Fitting a nanobody to a Rhodobacterales cold shock protein

The target, a CspA-family cold shock protein from Rhodobacterales, presents a patch of leucine, methionine and aromatic side chains along its β-strands, bordered by polar loops. The chemical problem is to cover that greasy, uneven surface without crowding it or stranding polar groups away from water. Every structure and binding outcome here is computed, and none is measured.

Target sequence: MLGLVLWFNPEARVGMIWCDDQGPLAFLAPEVDLPHGREALDCGDQITFSVEMRDDVRYVRDVLSVTSAMGATDPREILAGYHSTREAESHLSIVA

Starting nanobody: QVQLVESGGGLVQAGGSLRLSCAASGYTDSIVYMGWFRQAPGKEREGVAAMSLEKGLKLYADSVKGRFTISRDKGKNTVYLQMDSLKPEDTATYYCAAGTLDSDGTLSQHWGQGTQVTVSS

Folding the sequences together gives this model.
Amino acid sequence: MLGLVLWFNPEARVGMIWCDDQGPLAFLAPEVDLPHGREALDCGDQITFSVEMRDDVRYVRDVLSVTSAMGATDPREILAGYHSTREAESHLSIVA
Amino acid sequence: QVQLVESGGGLVQAGGSLRLSCAASGYTDSIVYMGWFRQAPGKEREGVAAMSLEKGLKLYADSVKGRFTISRDKGKNTVYLQMDSLKPEDTATYYCAAGTLDSDGTLSQHWGQGTQVTVSS
């Protein structure tokens, strides 16, 4: 499943994912490992992930990949449009 | 305890506009995002738009991109959905949603009662 990070708290290591099926948001719990030794996600990152349902709440099970906006400069319109157009062009979009 | 109250729904002709409001009250300083979902009869509830409150990131369903705009009232936990160029397929009950992070790191999702939007052809 493809999604966009709506919000992430790096201290608590929890977050919310906007899912490409437009269904429930997915909770990212602290025990979920991020790929390539990442310790955090940022708002607007695109992730590929698997989900599971617990008590009618959608949870992230595995994060398979992370595509981030380029972080060295702040061309936010270009970065958001560039990444969301390529990775989220199915049915998700970012407006910064 | 967070309470969400939607307003602004109604009947409108295709091509018209409506503005929905969602006011959050109660313990609102734990709110980390707010958004809008909708459910048409016989369909599953679907995401429409969401916004992170600290960073201001806005996300939209492709079906509403370019027509709907989510925004917030600065200094209050009120979000709006400006709906322009409305189509009959936008007819649904629109629900406000909010996510809260409490002091022990528990995420919770809260829903309003919903407001009806009906778009006539």
């Amino acid at each position: 499943m493809l999604g966009l990070v709506l919000w992430f708290n790096p201290e608590a290591r929890v977050g919310m994912i906007w899912c490409d099926d437009q269904g429930p948001l997915a909770f990212l719990a602290p025990e979920v490992d991020l790929p390539h030794g990442r310790e955090a996600l940022d708002c607007g990152d695109q992730i590929t992930f698997s989900v599971e349902m617990r008590d009618d709440v959608r949870y992230v099970r595995d994060v398979l990949s992370v595509t981030s906006a380029m972080g060295a400069t702040d061309p936010r319109e270009i970065l958001a449009g560039y990444h969301s157009t390529r990775e989220a062009e199915s049915h998700l979009s970012i407006v910064a | 305890q967070v309470q969400l109250v939607e307003s602004g729904g109604g009947l409108v002709q295709a091509g018209g506009s409506l503005r929905l409001s969602c006011a959050a009250s109660g313990y609102t300083d734990s709110i980390v995002y707010m958004g809008w979902f909708r459910q048409a009869p016989g369909k599953e509830r679907e995401g429409v738009a969401a916004m992170s409150l600290e960073k201001g990131l806005k996300l939209y369903a492709d079906s509403v991109k370019g027509r709907f705009t989510i925004s917030r009232d600065k200094g209050k936990n009120t979000v709006y959905l400006q709906m322009d160029s409305l189509k009959p397929e936008d007819t649904a009950t629109y629900y406000c949603a909010a996510g809260t992070l409490d002091s022990d790191g528990t995420l919770s999702q809260h829903w309003g009662q919903g407001t009806q939007v009906t778009v006539s052809s």

Numbering runs sequentially along each chain and follows no antibody scheme. In the starting model, the binder's CDR1 meets target L6, W7, M16 and L25. CDR2 covers target L4, L6, W18 and C43, while CDR3 reaches W7, N9, V14, M16 and F27. The framework touches target Q22, L25 and the C-terminal tail. Each trial makes one change to the parent sequence, the best binder so far, and is compared with it.

Trial 1. The model says V32W greatly weakens the interface with the target. In the parent, this CDR1 valine rests against target W7; with tryptophan, no reliable binding arrangement emerges. The broad, rigid indole may be hard to fit beside the target's own. The valine stays.

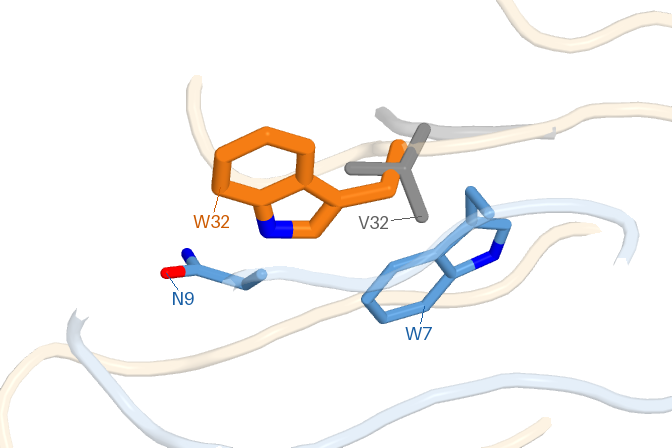
V32W near target W7 and N9, with the old side chain in gray, the new one in orange and target residues in blue. In every panel, a dashed line is a polar contact in that particular model; the text follows the consensus of the predictions, so the two can differ.

Trial 2. Predicted binding to the target after T106I: improved. Neither threonine nor isoleucine makes a lasting target contact at this CDR3 position, so the contacts do not explain the gain. Replacing a hydroxyl with hydrocarbon might help settle the loop that carries binder L107, but that is conjecture. T106I enters the parent sequence.

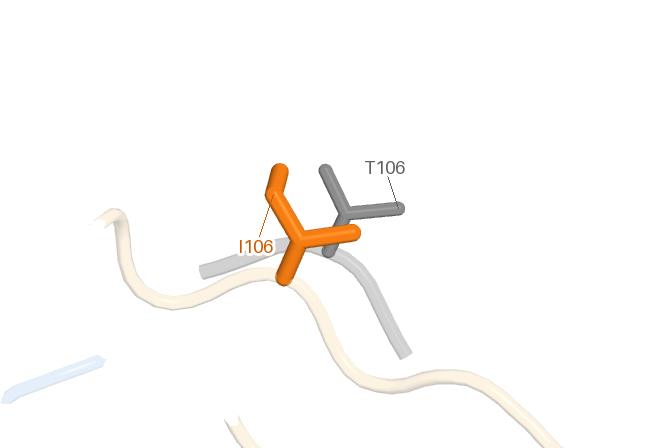
T106I, with no target residue near enough to be drawn.

Trial 3. Should the binder carry Y33F, its affinity for the target is expected to fall. Both rings lie against target L6, M16 and L25, so CDR1 keeps the same partners here. Only the hydroxyl is removed, which suggests that a polar group on the ring is useful, although no specific hydrogen bond accounts for it. Tyrosine is retained.

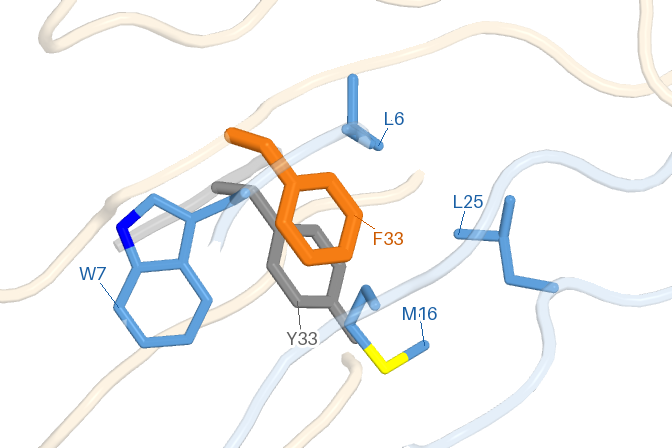
Y33F among target L6, W7, M16 and L25.

Trial 4. The model indicates that L107P severely weakens the interface. The parent's CDR3 leucine nestles among target W7, M16 and F27, whereas the proline variant cannot be placed with confidence. Proline has less reach and constrains the backbone, so it probably gives up this hydrophobic contact and may bend the loop too. The change is dropped.

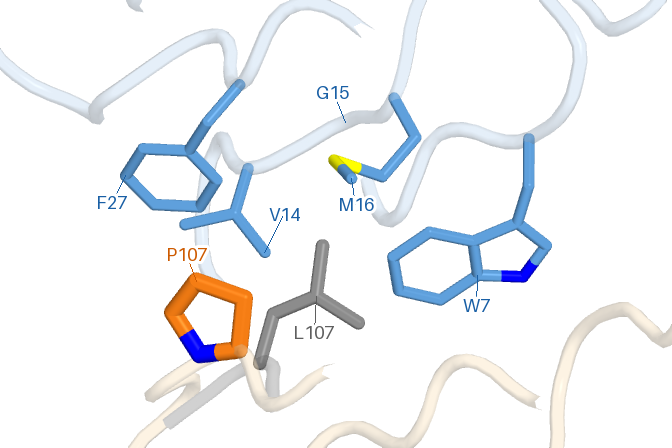
L107P laid onto the parent's pose, with target W7, V14, G15, M16 and F27.

Trial 5. Computed binding after V32Y: about unchanged. Tyrosine keeps the contact with target W7 and adds M16. The pose shifts, with binder L107 reaching target V14 while binder Y33 loses M16, so the rearrangement looks like an even trade. Position 32 can evidently house an aromatic ring, and the trouble with tryptophan may lie in its particular size or shape. The parent keeps valine.

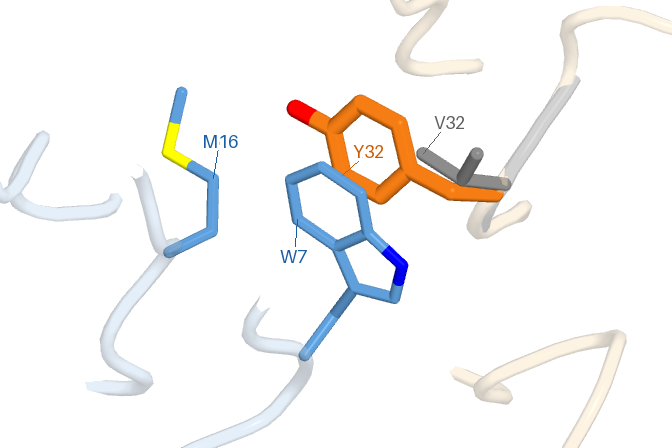
V32Y with target W7 and M16, the old binder laid onto the new pose.

Trial 6. With L57A, the binder's affinity is predicted to fall steeply. This CDR2 leucine covers target C43 and G44, and the alanine variant has no dependable pose. Glycine offers no side chain to meet the binder halfway, so a lone methyl group probably leaves this spot uncovered. Alanine is not adopted.

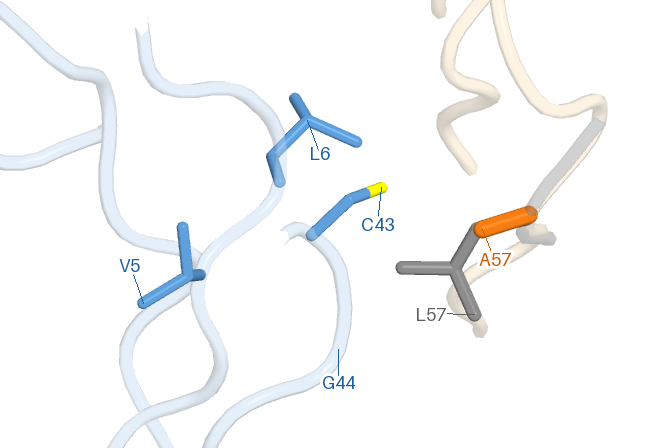
L57A laid onto the parent's pose, beside target V5, L6, C43 and G44.

Trial 7. According to the model, L59Y greatly weakens the interface. In the parent, this CDR2 leucine fits among target L4, L6 and W18; with tyrosine, the complex becomes uncertain. A long, flat ring tipped with a hydroxyl plausibly suits neither the shape nor the nonpolar lining of this site. L59 remains.

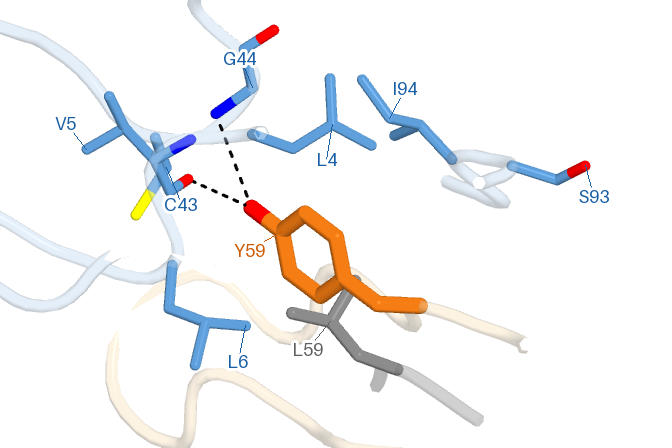
L59Y with target L4, V5, L6, C43, G44, S93 and I94.

Trial 8. Predicted binding after L57F: improved. Phenylalanine preserves the contacts with target C43 and G44 and extends to I94 in the tail. Elsewhere, binder K65 gains a hydrogen bond to target S93. The ring's wider face probably covers this shallow surface more fully than leucine does, in keeping with the loss seen for alanine. The parent sequence now carries T106I and L57F.

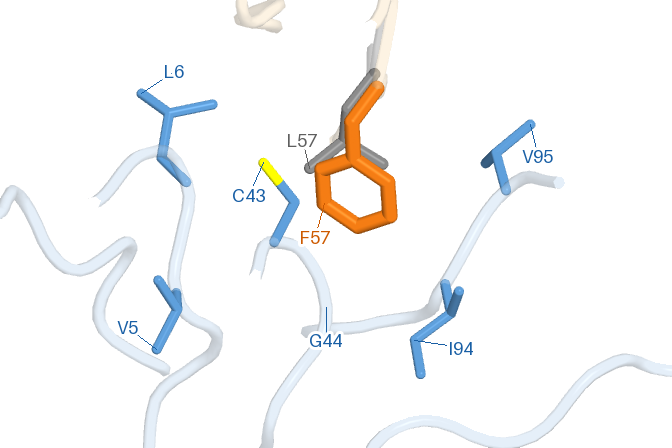
L57F with target V5, L6, C43, G44, I94 and V95.

Trial 9. If the binder takes F57T, its expected affinity drops sharply. The phenylalanine spans target C43, G44 and I94, but threonine yields no trustworthy arrangement. Short and partly polar, it seems to share alanine's shortcoming of offering too little hydrophobic surface. F57 stays.

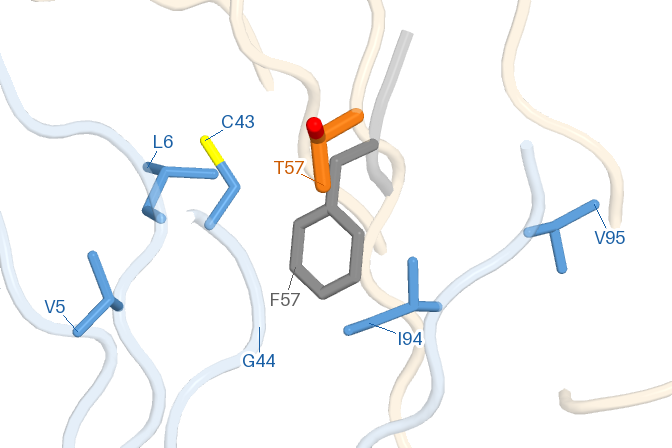
F57T with target V5, L6, C43, G44, I94 and V95.

Trial 10. The model says M51W weakens the interface by a wide margin. This CDR2 methionine only grazes target L6, and tryptophan holds no persistent target contact, although neighboring binder S52 gains a hydrogen bond to the L6 backbone. The contacts do not explain so large a loss; the indole may disturb the nanobody's own packing. The change is set aside.

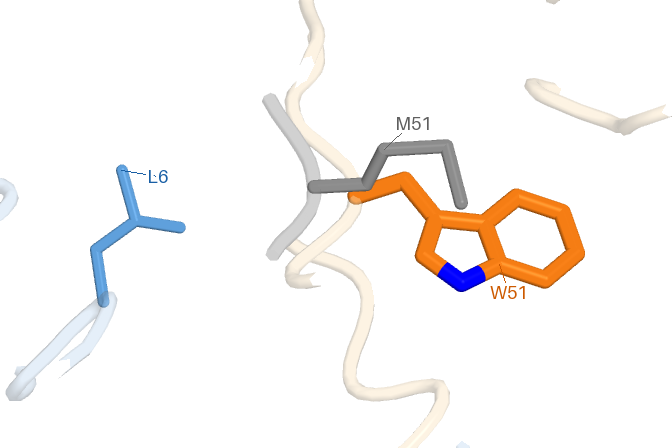
M51W near target L6.

Trial 11. Modelled binding after Y33R: much reduced. The tyrosine ring lies over target L6, M16 and L25, and with arginine the binder has no convincing placement. Those target side chains offer nothing to compensate a positive charge, so burying the guanidinium group is probably costly. The parent is unchanged.

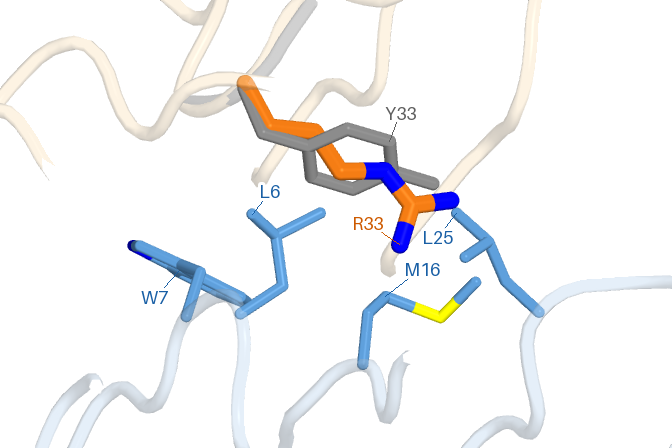
Y33R laid onto the parent's pose, with target L6, W7, M16 and L25.

Trial 12. Should the binder carry M51I, its predicted affinity falls. Isoleucine, like methionine, just brushes target L6, so the contacts again give no explanation. The loss is milder than with tryptophan, and the two results suggest that a flexible, unbranched chain best supports CDR2 from this position. Methionine is kept.

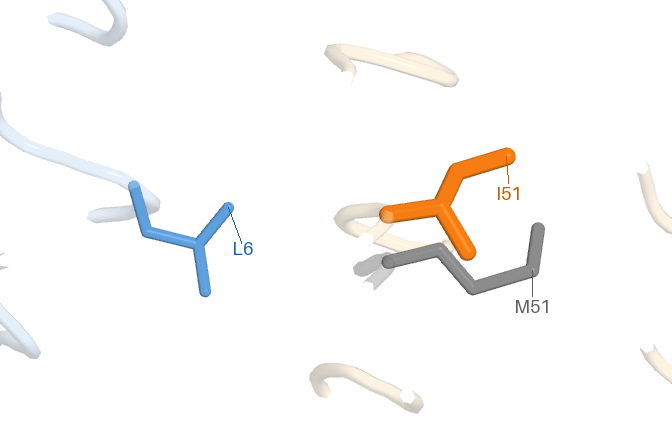
M51I near target L6.

Trial 13. The model has Y33K weakening the interface severely. Tyrosine's contacts with target L6, M16 and L25 give way to a complex that cannot be modelled reliably. Lysine, like arginine, removes the ring and brings a charge to a nonpolar patch, and either could be responsible. Y33 remains.

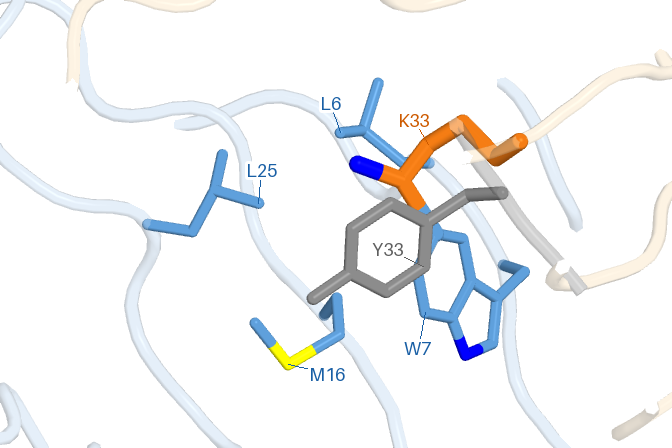
Y33K with target L6, W7, M16 and L25.

Trial 14. Computed binding after L101I: essentially unchanged. The CDR3 leucine touches target W7 and N9, while isoleucine keeps only W7. As the pose shifts, binder V32 gains target M16 and binder L107 gains V14. Tail contacts lapse: binder F57 with I94, Y60 with V95, and the K65 hydrogen bond to S93. Gains and losses appear to balance, and the parent keeps leucine.

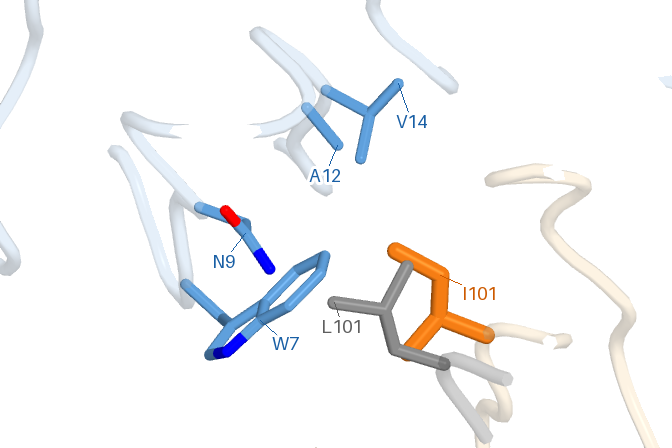
L101I with target W7, N9, A12 and V14.

Trial 15. With Y33W, affinity for the target is expected to hold steady. Tryptophan covers the same target L6, M16 and L25, although binder K65 loses its hydrogen bond to target S93. Tyrosine and tryptophan both pair an aromatic face with a polar group, which may be why they fare better than phenylalanine. With no gain, tyrosine stays.

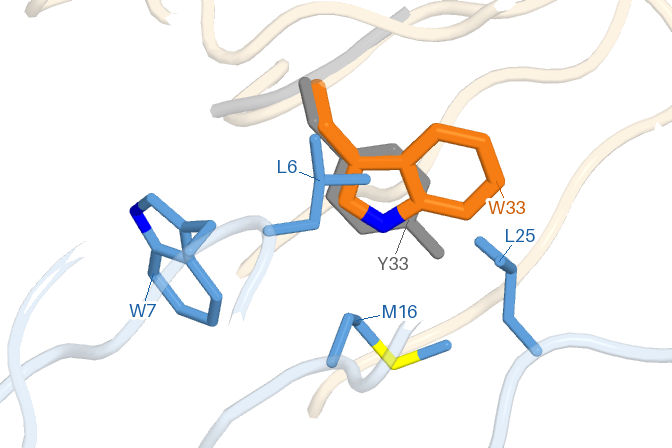
Y33W among target L6, W7, M16 and L25.

Trial 16. The model says L59F greatly weakens the interface. Phenylalanine retains target L4, L6 and W18 and also touches V5, C43 and L92, while binder K65 loses contact with target S93. Touching more residues need not mean fitting better, and the ring may strain a site suited to leucine. Since phenylalanine has no hydroxyl, polarity alone is unlikely to explain the tyrosine result. The change is discarded.

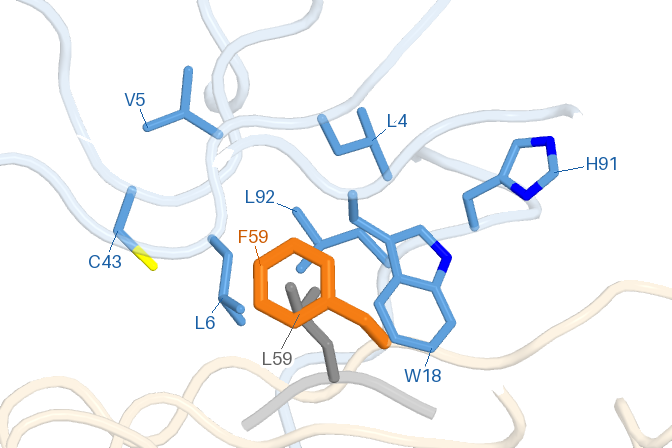
L59F with target L4, V5, L6, W18, C43, H91 and L92.

Trial 17. Predicted binding after Q109M: sharply reduced. This CDR3 glutamine makes only glancing contact with target M16 and L25, yet the methionine variant finds no credible pose. Such light contacts do not account for the loss. The amide may help shape the loop or keep the interface edge hydrated. Glutamine is retained.

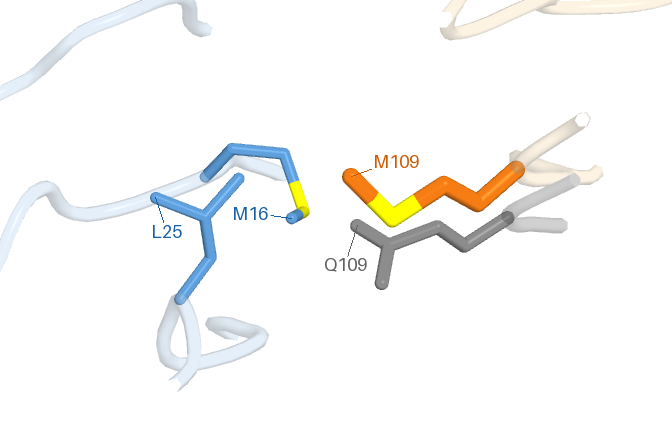
Q109M near target M16 and L25.

Trial 18. Should the binder carry S52N, its affinity is predicted to rise. The CDR2 serine merely skims target L6 and C43, whereas the longer asparagine hydrogen-bonds to the L6 backbone. Binder E54 also gains a hydrogen bond to target W7. The tail contacts of binder F57 with I94 and Y60 with V95 disappear, as does the K65 hydrogen bond to S93. The new polar pairing along the strand apparently outweighs them. S52N joins T106I and L57F in the parent sequence.

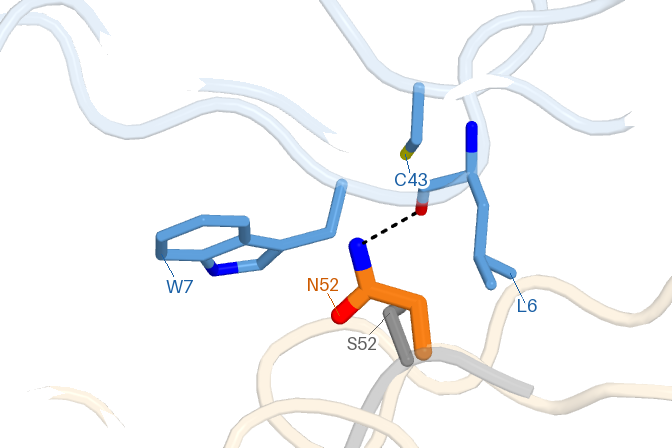
S52N with target L6, W7 and C43.

Trial 19. The model indicates that L59A greatly weakens the interface. Alanine still touches target W18 but loses L4 and L6. Binder N52 gains contact with target C43, while the hydrogen bond from binder E54 to W7 and the salt bridge from binder K55 to target D42 both break. An underfilled site probably lets CDR2 slip out of alignment. Leucine stays.

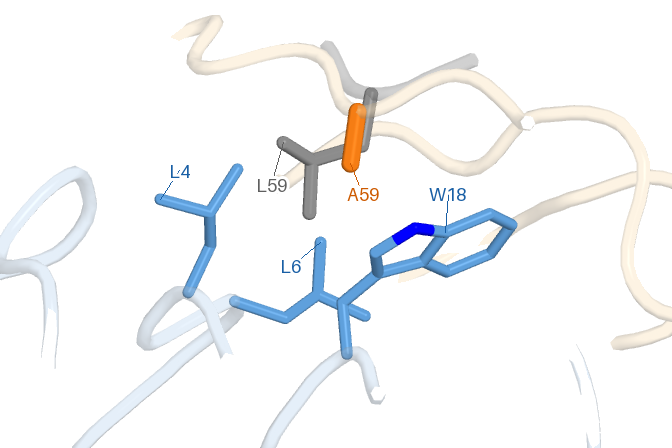
L59A with target L4, L6 and W18.

The best design overall is the one from trial 18, carrying S52N, L57F and T106I. It is predicted to bind far better than the starting nanobody, and its interface is modelled with confidence.

Final sequence: QVQLVESGGGLVQAGGSLRLSCAASGYTDSIVYMGWFRQAPGKEREGVAAMNLEKGFKLYADSVKGRFTISRDKGKNTVYLQMDSLKPEDTATYYCAAGTLDSDGILSQHWGQGTQVTVSS

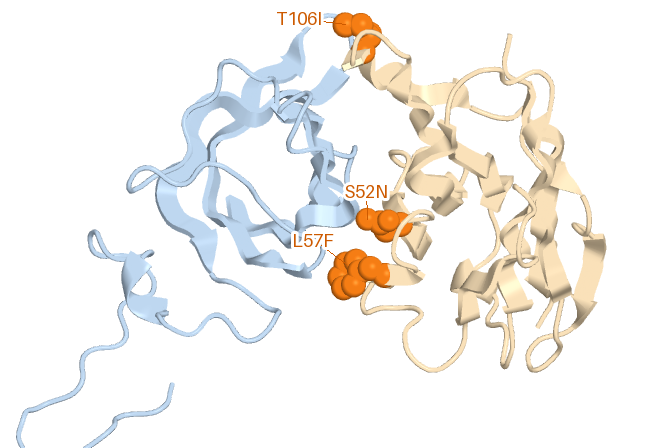
The whole final complex, with the target pale blue, the binder pale orange and the side chains that differ from the start as orange spheres.

For this target, the predictions favor a closely fitted hydrophobic center. Binder position 59 wants leucine against target L4, L6 and W18, with both smaller and aromatic replacements faring badly. Position 57 wants a large nonpolar side chain over target C43 and G44, best served here by phenylalanine. Position 33 favors tyrosine or tryptophan over target L6, M16 and L25, and position 107 favors leucine over proline among W7, M16 and F27. Beside target W7 there is some freedom: valine or tyrosine at 32, and leucine or isoleucine at 101.

At the rim, the predictions favor asparagine at binder position 52, bonded to the target L6 backbone. It is accompanied by binder E54 pairing with target W7, K55 with D42, and the G47 backbone with Q22, though those positions are not varied. Contacts with the target's tail appear dispensable. Residues with little or no target contact still matter, with isoleucine preferred at 106, methionine at 51 and glutamine at 109. The changes to avoid are positive charge or plain phenylalanine at 33, small side chains at 57 or 59, aromatic rings at 59, proline at 107, and tryptophan at 32 or 51.